Biochemist: The target is the STAS domain of a sulfate transporter/antisigma-factor antagonist from Planctomycetaceae: MIQTSYETEVEADTIVVGFREISRFYCDGLGQELQAELEREEFARCKHILVDCEQLHYANSQFVEVLLRLSRLCEEKEGRFALCCLQDFLQQVFQVTRLESRWPVYASRDAALTELNGS

The starting design is a 64-residue minibinder: SSEFFDFLMALMSPEMRKEYLKELREVYKEAEEKGMSEEELEEAIEELMDKYFFKVVKELAKQQ

Structure prediction before any mutation:
């Protein structure tokens, strides 16, 4: 059973995906479920995805798999994919694995949304 | 997925790749011997990938 511990909301042309409190990346099928959710008609207008990590203090390898899935979904829509508010652990992971070179990472949600929706 | 597998393999040293592939073969062998379901095998592979993800992160952190 997959626990619904993520929240989605729309900000202009961007879907903001936030994870509540605790990593869900030990649950099978989270990436598939999230992708199916974001492909629904209510999100059809949105090209961009922002992953807000403010409440995400730990993650495993499945988190990176989810990010890869979401970035591909953005590419299919010719949109942009970004993250914001990386906490200490994920900052280290992104730095040493060079994931900061793959996707933009912003210090705040507002900075990310301004950049994603401004052009 | 194959994109995550490629990402992880690209970060591994040649020695770590050999270790990972050896363990992966052992996971498949054990799955056949125990008659593991498809879901059990997928979970075992994901656990193995997670183990090596953290090994890679730790090794790369030492090189900085």
């Amino acid at each position: 059973m997959i626990q619904t511990s993520y929240e989605t909301e729309v900000e202009a042309d961007t879907i903001v995906v936030g994870f509540r409190e605790i990593s869900r990346f030990y649950c099978d099928g989270l990436g598939q479920e999230l992708q199916a959710e974001l492909e629904r008609e209510e999100f059809a207008r949105c090209k961009h995805i922002l992953v807000d990590c403010e409440q995400l203090h730990y993650a495993n390898s499945q988190f990176v798999e989810v990010l890869l899935r979401l970035s591909r979904l953005c590419e299919e829509k010719e949109g942009r994919f970004a993250l914001c508010c990386l906490q200490d652990f994920l900052q280290q992971v992104f730095q040493v694995t060079r994931l900061e070179s793959r996707w933009p990472v912003y210090a705040s949600r507002d900075a990310a949304l301004t950049e994603l929706n401004g052009s | 997925s194959s994109e995550f597998f490629d990402f992880l393999m690209a970060l591994m040293s040649p020695e770590m790749r050999k270790e990972y592939l050896k363990e992966l073969r052992e996971v498949y062998k054990e799955a056949e011997e125990k008659g593991m379901s498809e879901e059990e095998l997928e979970e075992a592979i994901e656990e193995l990938m997670d183990k090596y993800f953290f090994k890679v992160v730790k090794e790369l952190a030492k090189q900085q």

Where does it sit?

Structural biologist: On a mostly helical patch, where the target's V64, L68, V93, V96, T97 and L99 form a largely nonpolar surface. Its D28, N60, S61, Q62 and E65 provide polar edges, and R72 and R102 add positive charge. The binder makes contact through helices 1 and 3. The structures here are computed, and every effect on binding is a judgment from a prediction model's rating of the interface, not a measurement. Each step mutates the template, meaning the best design so far, and is compared with it.

Biochemist: What happens with the binder mutations F53V and Q64E?

Structural biologist: F53, in helix 3, rests against the target's N60, S61, V64 and V93, while Q64, at the binder's tip, grazes target Q95 and V96. Predicted affinity decreases sharply, and no reliable pose emerges. Valine may be too short to replace the ring, though the mutations aren't separated.

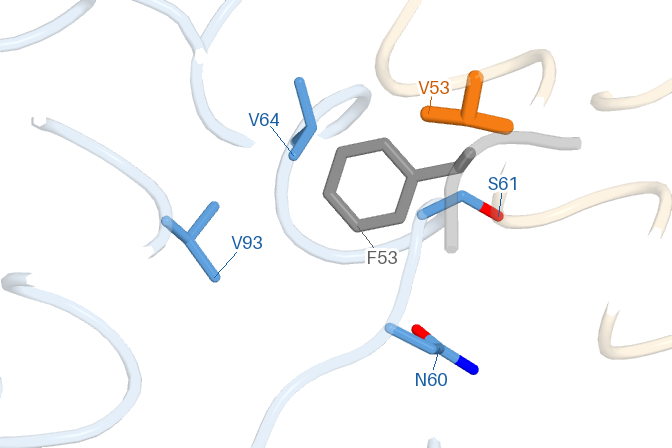
F53V near target N60, S61, V64 and V93, with the old side chain gray, the new one orange and target residues blue. These views use one predicted model apiece and draw its polar contacts as dashes; the text follows the consensus of the predictions, so the two can differ.

Biochemist: And F53V paired with E3Q?

Structural biologist: E3, in helix 1, lies against the target's L68 and forms salt bridges with its R72 and R102. This pair is also expected to hurt badly, leaving the placement uncertain. Glutamine gives up the charge, but F53V is the shared suspect.

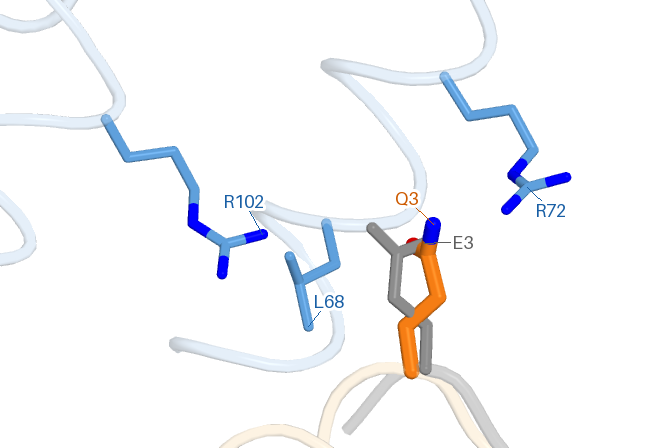
E3Q overlaid on the template's pose, near target L68, R72 and R102.

Biochemist: What about S1L with E3Y?

Structural biologist: S1 only brushes the target's E65, and E3 has those salt bridges. The variant scores below the template. L1 finds no lasting contact, while Y3 lies against target L68 and R72 and hydrogen-bonds to R72. That may be a poor exchange for charge pairing.

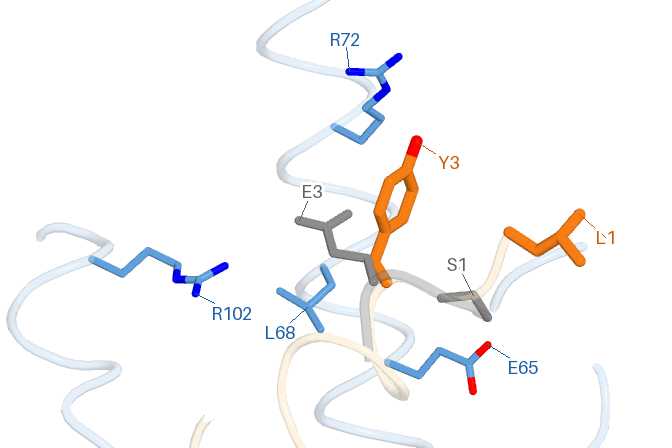
E3Y and S1L with target E65, L68, R72 and R102.

Biochemist: How do F4R and E46Y fare?

Structural biologist: F4, in helix 1, covers the target's S61, V64, E65 and L68. E46, in helix 3, hydrogen-bonds to target Q62 near the like-charged D28. The design is predicted to bind much more weakly. R4 hydrogen-bonds to S61 and touches Q62 and E65, but leaves V64 and L68. Y46 hardly reaches D28, and binder E3 loses its bridge to R102. Lost nonpolar packing plausibly contributes.

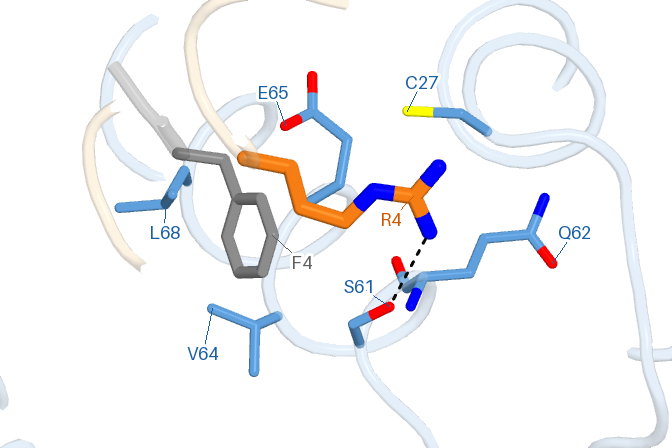
F4R with target S61, Q62, V64, E65 and L68.

Biochemist: Suppose we take S1H and V57W?

Structural biologist: S1 is peripheral, and V57, in helix 3, sits against the target's V93. The result scores far below the template, with no dependable pose. Tryptophan probably crowds a spot sized for valine, although H1 isn't tested alone.

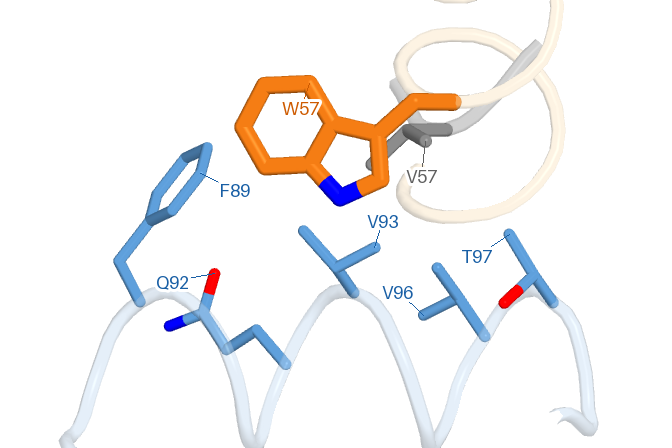
V57W with target F89, Q92, V93, V96 and T97.

Biochemist: What do E43D and A61F do?

Structural biologist: Both are in helix 3, with E43 near the target's acidic D28 and A61 just grazing its V96. Predicted affinity is essentially unchanged, so the template stays. F61 spreads over target F89, Q92, V93 and V96, while D43 keeps the like-charge pairing. There seems to be room at 61, but extra contact doesn't guarantee a gain.

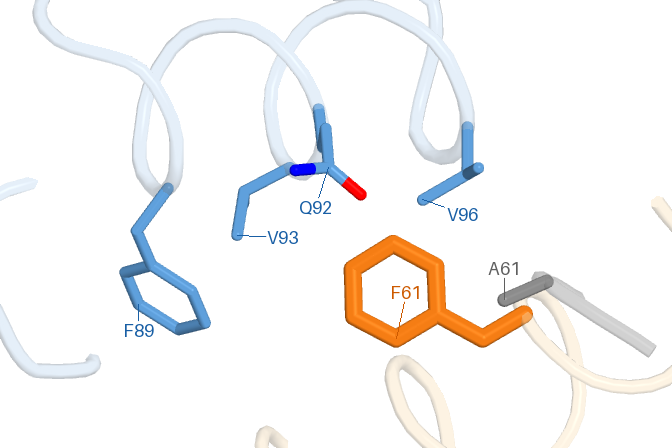
A61F with target F89, Q92, V93 and V96.

Biochemist: And F4L with A61I?

Structural biologist: F4 spans the target's S61, V64, E65 and L68, whereas A61 scarcely meets V96. This design is predicted to bind more tightly and becomes the template. L4 keeps S61 and V64, and I61 settles against Q92 and V96. Binder E46 now leans on Q62 without a hydrogen bond. Isoleucine may fill space alanine left empty while leucine preserves nonpolar packing, but either could deserve the credit.

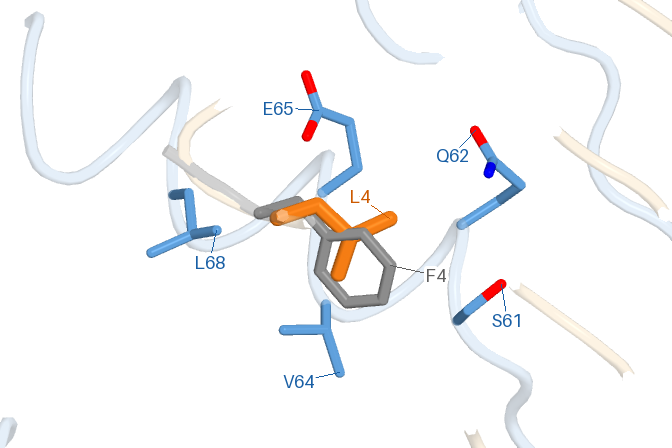
F4L with target S61, Q62, V64, E65 and L68.

Biochemist: Where do E3W and E39N take us?

Structural biologist: E3 still pairs with the target's R72 and R102, and E39, in helix 3, has no stable target contact. The mutations are expected to hurt. W3 lies against L68 and R102, and N39 stays out of contact, so the lost salt bridges are a plausible cost.

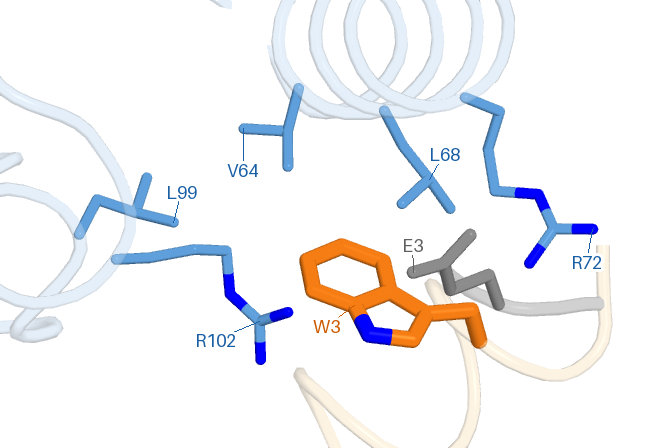
E3W with target V64, L68, R72, L99 and R102.

Biochemist: What about F53S with Q64L?

Structural biologist: F53 covers the target's N60, S61, V64 and V93, and Q64 now rests on its V96. Predicted affinity decreases steeply, and the binder adopts a different pose. S53 hydrogen-bonds to the backbone of V96, while L64 moves to target E65, L68, R69 and R72. Removing the ring may remove an anchor for the original orientation.

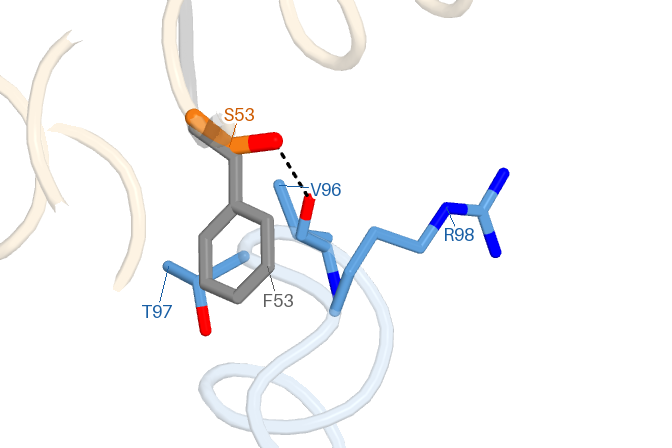
F53S near target V96, T97 and R98, with the template overlaid on the variant's pose.

Biochemist: How about E3W alongside S2Y?

Structural biologist: S2 makes no persistent target contact, unlike its salt-bridged neighbour E3. The variant is predicted to bind more weakly. Y2 also finds no partner, and W3 touches the target's L68 and R72. With two different companion mutations, tryptophan now looks like the liability.

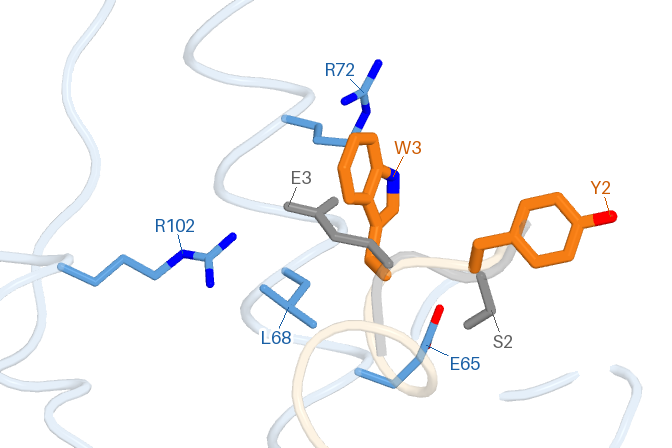
E3W and S2Y with target E65, L68, R72 and R102.

Biochemist: And E46F with F53S?

Structural biologist: E46 leans on the target's Q62, and F53 bridges from N60 and S61 to V64 and V93. The design scores far below the template and can't be placed with confidence. The missing ring is again the likelier cause.

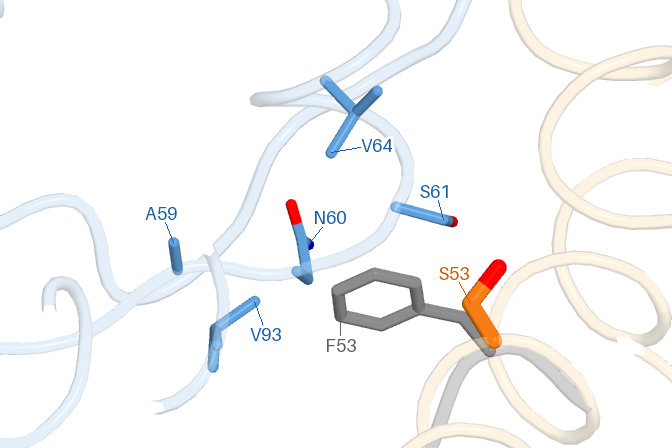
F53S overlaid on the template's pose, near target A59, N60, S61, V64 and V93.

Biochemist: What comes of F53R and Q64W?

Structural biologist: They replace that same ring and the glutamine resting on the target's V96. Together they are expected to hurt severely, and no trustworthy pose appears. Arginine has length, but its charge presumably suits the target's valines poorly. W64 could contribute too.

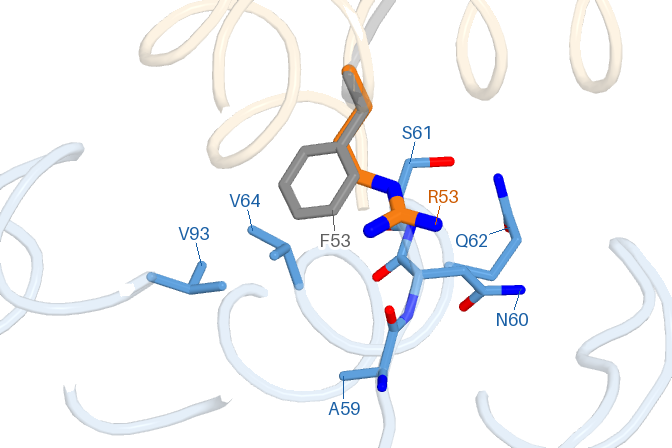
F53R overlaid on the template's pose, near target N60, S61, Q62, V64 and V93.

Biochemist: What if we combine E3V and Q64E?

Structural biologist: E3 contacts the target's L68, R72 and R102, and Q64 its V96. Predicted affinity decreases. V3 keeps only L68, while E64 stays on V96. Either the lost salt bridges or the new charge beside a valine could be responsible.

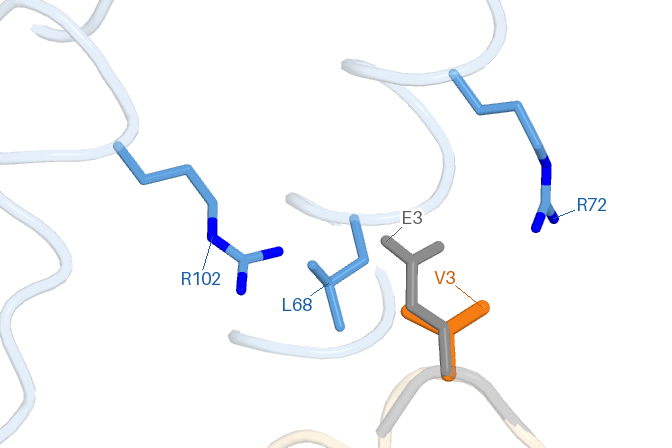
E3V with target L68, R72 and R102.

Biochemist: How do M49D and F54Q compare?

Structural biologist: In helix 3, M49 skims the target's S61, and F54 lies against its Y58 and N60. The variant scores above the template and replaces it. D49 still only skims S61, but Q54 hydrogen-bonds to the backbone of target A59. Binder D50 trades its bond to the S61 side chain for an additional one involving backbone. This loop edge may prefer polar partners, though neither mutation is isolated.

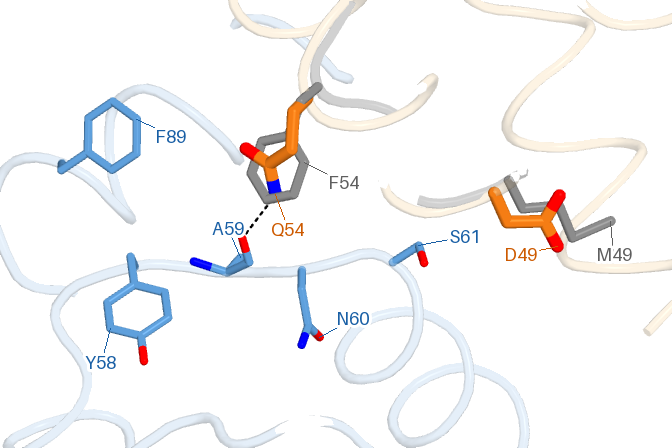
F54Q and M49D with target Y58, A59, N60, S61 and F89.

Biochemist: What about D50H and I61S?

Structural biologist: D50 touches the target's N60 and hydrogen-bonds with its S61, and I61 lies on Q92 and V96. The design is predicted to bind far more weakly, with no convincing pose. Aspartate suits exposed backbone NH groups at the start of a helix, a role histidine may not fill, and serine offers little nonpolar surface. Both losses could matter.

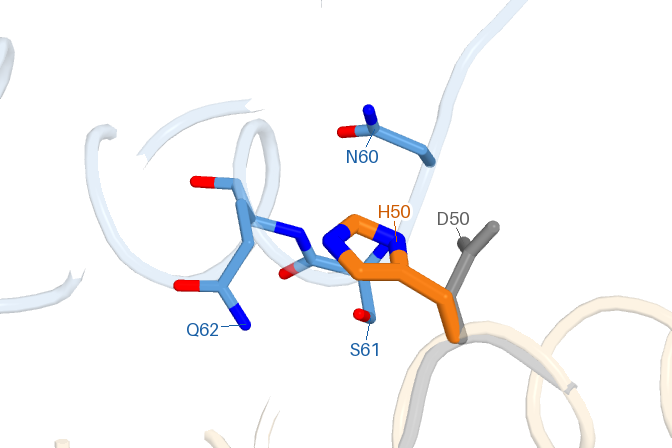
D50H overlaid on the template's pose, near target N60, S61 and Q62.

Biochemist: And E47K with F53Y?

Structural biologist: E47, in helix 3, has no regular target partner, and F53 now meets the target's A59, N60, S61 and V64. The variant scores below the template. K47 makes no stable contact. Y53 keeps all but A59, and binder Q54 loses its bond to that residue. Retaining a ring may explain why the drop is milder than with other replacements at 53, while the hydroxyl may disturb the fit.

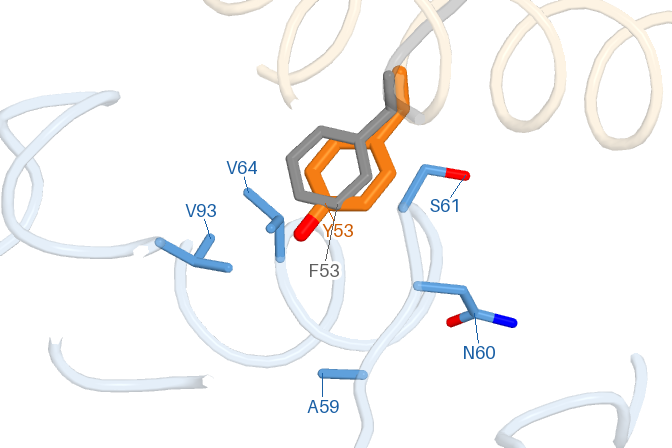
F53Y with target A59, N60, S61, V64 and V93.

Biochemist: What happens with F7I and D49S?

Structural biologist: F7, in helix 1, nestles against the target's V64, T97 and L99, while D49 is marginal at S61. The pair is expected to hurt. I7 contacts L68 and R102 instead, and S49 stays marginal. Isoleucine probably can't fill the space the ring occupied.

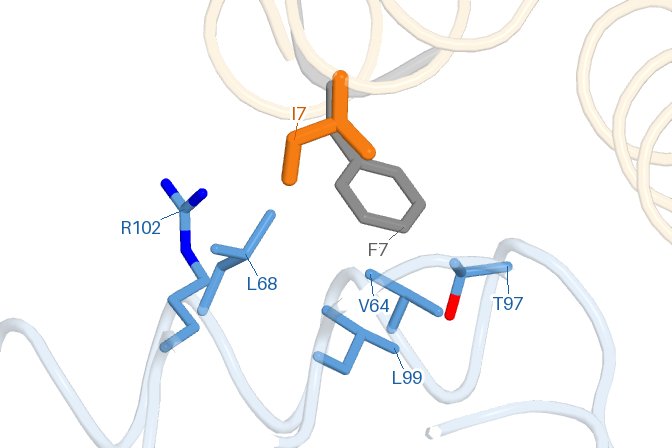
F7I with target V64, L68, T97, L99 and R102.

Biochemist: And E3G with E46M?

Structural biologist: E3 has its salt bridges and the target's L68. E46 touches target C27 and Q62 and hydrogen-bonds to the C27 backbone. The variant scores about level with the template, which stays. G3 scarcely reaches L68, and M46 lies against D28 and Q62. Removing an acid near D28 might offset the lost bridges, but the contacts don't settle it.

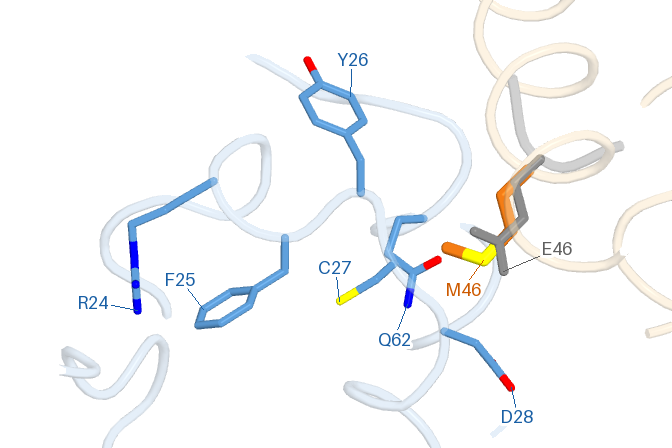
E46M with target Y26, C27, D28 and Q62.

Biochemist: Which design comes out best overall?

Structural biologist: The one carrying F4L, A61I, M49D and F54Q, which has a confident modelled interface and scores far above the start: SSELFDFLMALMSPEMRKEYLKELREVYKEAEEKGMSEEELEEAIEELDDKYFQKVVKELIKQQ

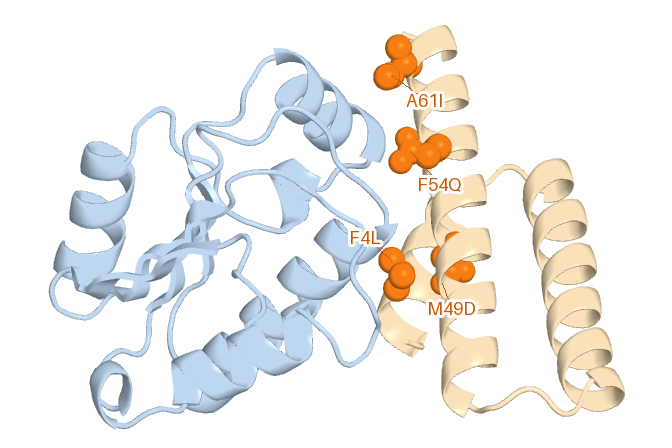
The final complex, with the target pale blue, the binder pale orange and side chains that differ from the start as orange spheres.

Biochemist: So what does this target want from a binder?

Structural biologist: The predictions favor a well-fitted nonpolar core with polar edges, though paired mutations leave individual credit uncertain. The strongest case is for phenylalanine at binder position 53, against the target's N60, S61 and V64. They also favor phenylalanine at 7, by target T97 and L99, and moderately sized aliphatic residues at 4, 57 and 61, facing V64, V93 and V96 respectively.

Along the target's A59 to S61 stretch, they favor hydrogen-bonding partners such as binder D50 and Q54. Glutamate at 3 suits the target's R72 and R102, although glycine there with methionine at 46 does about as well.

They argue against small or charged residues at 53, and less strongly against tyrosine there. Arginine at 4, tryptophan at 57 and aromatics at 3 also appear only in designs predicted to bind more weakly.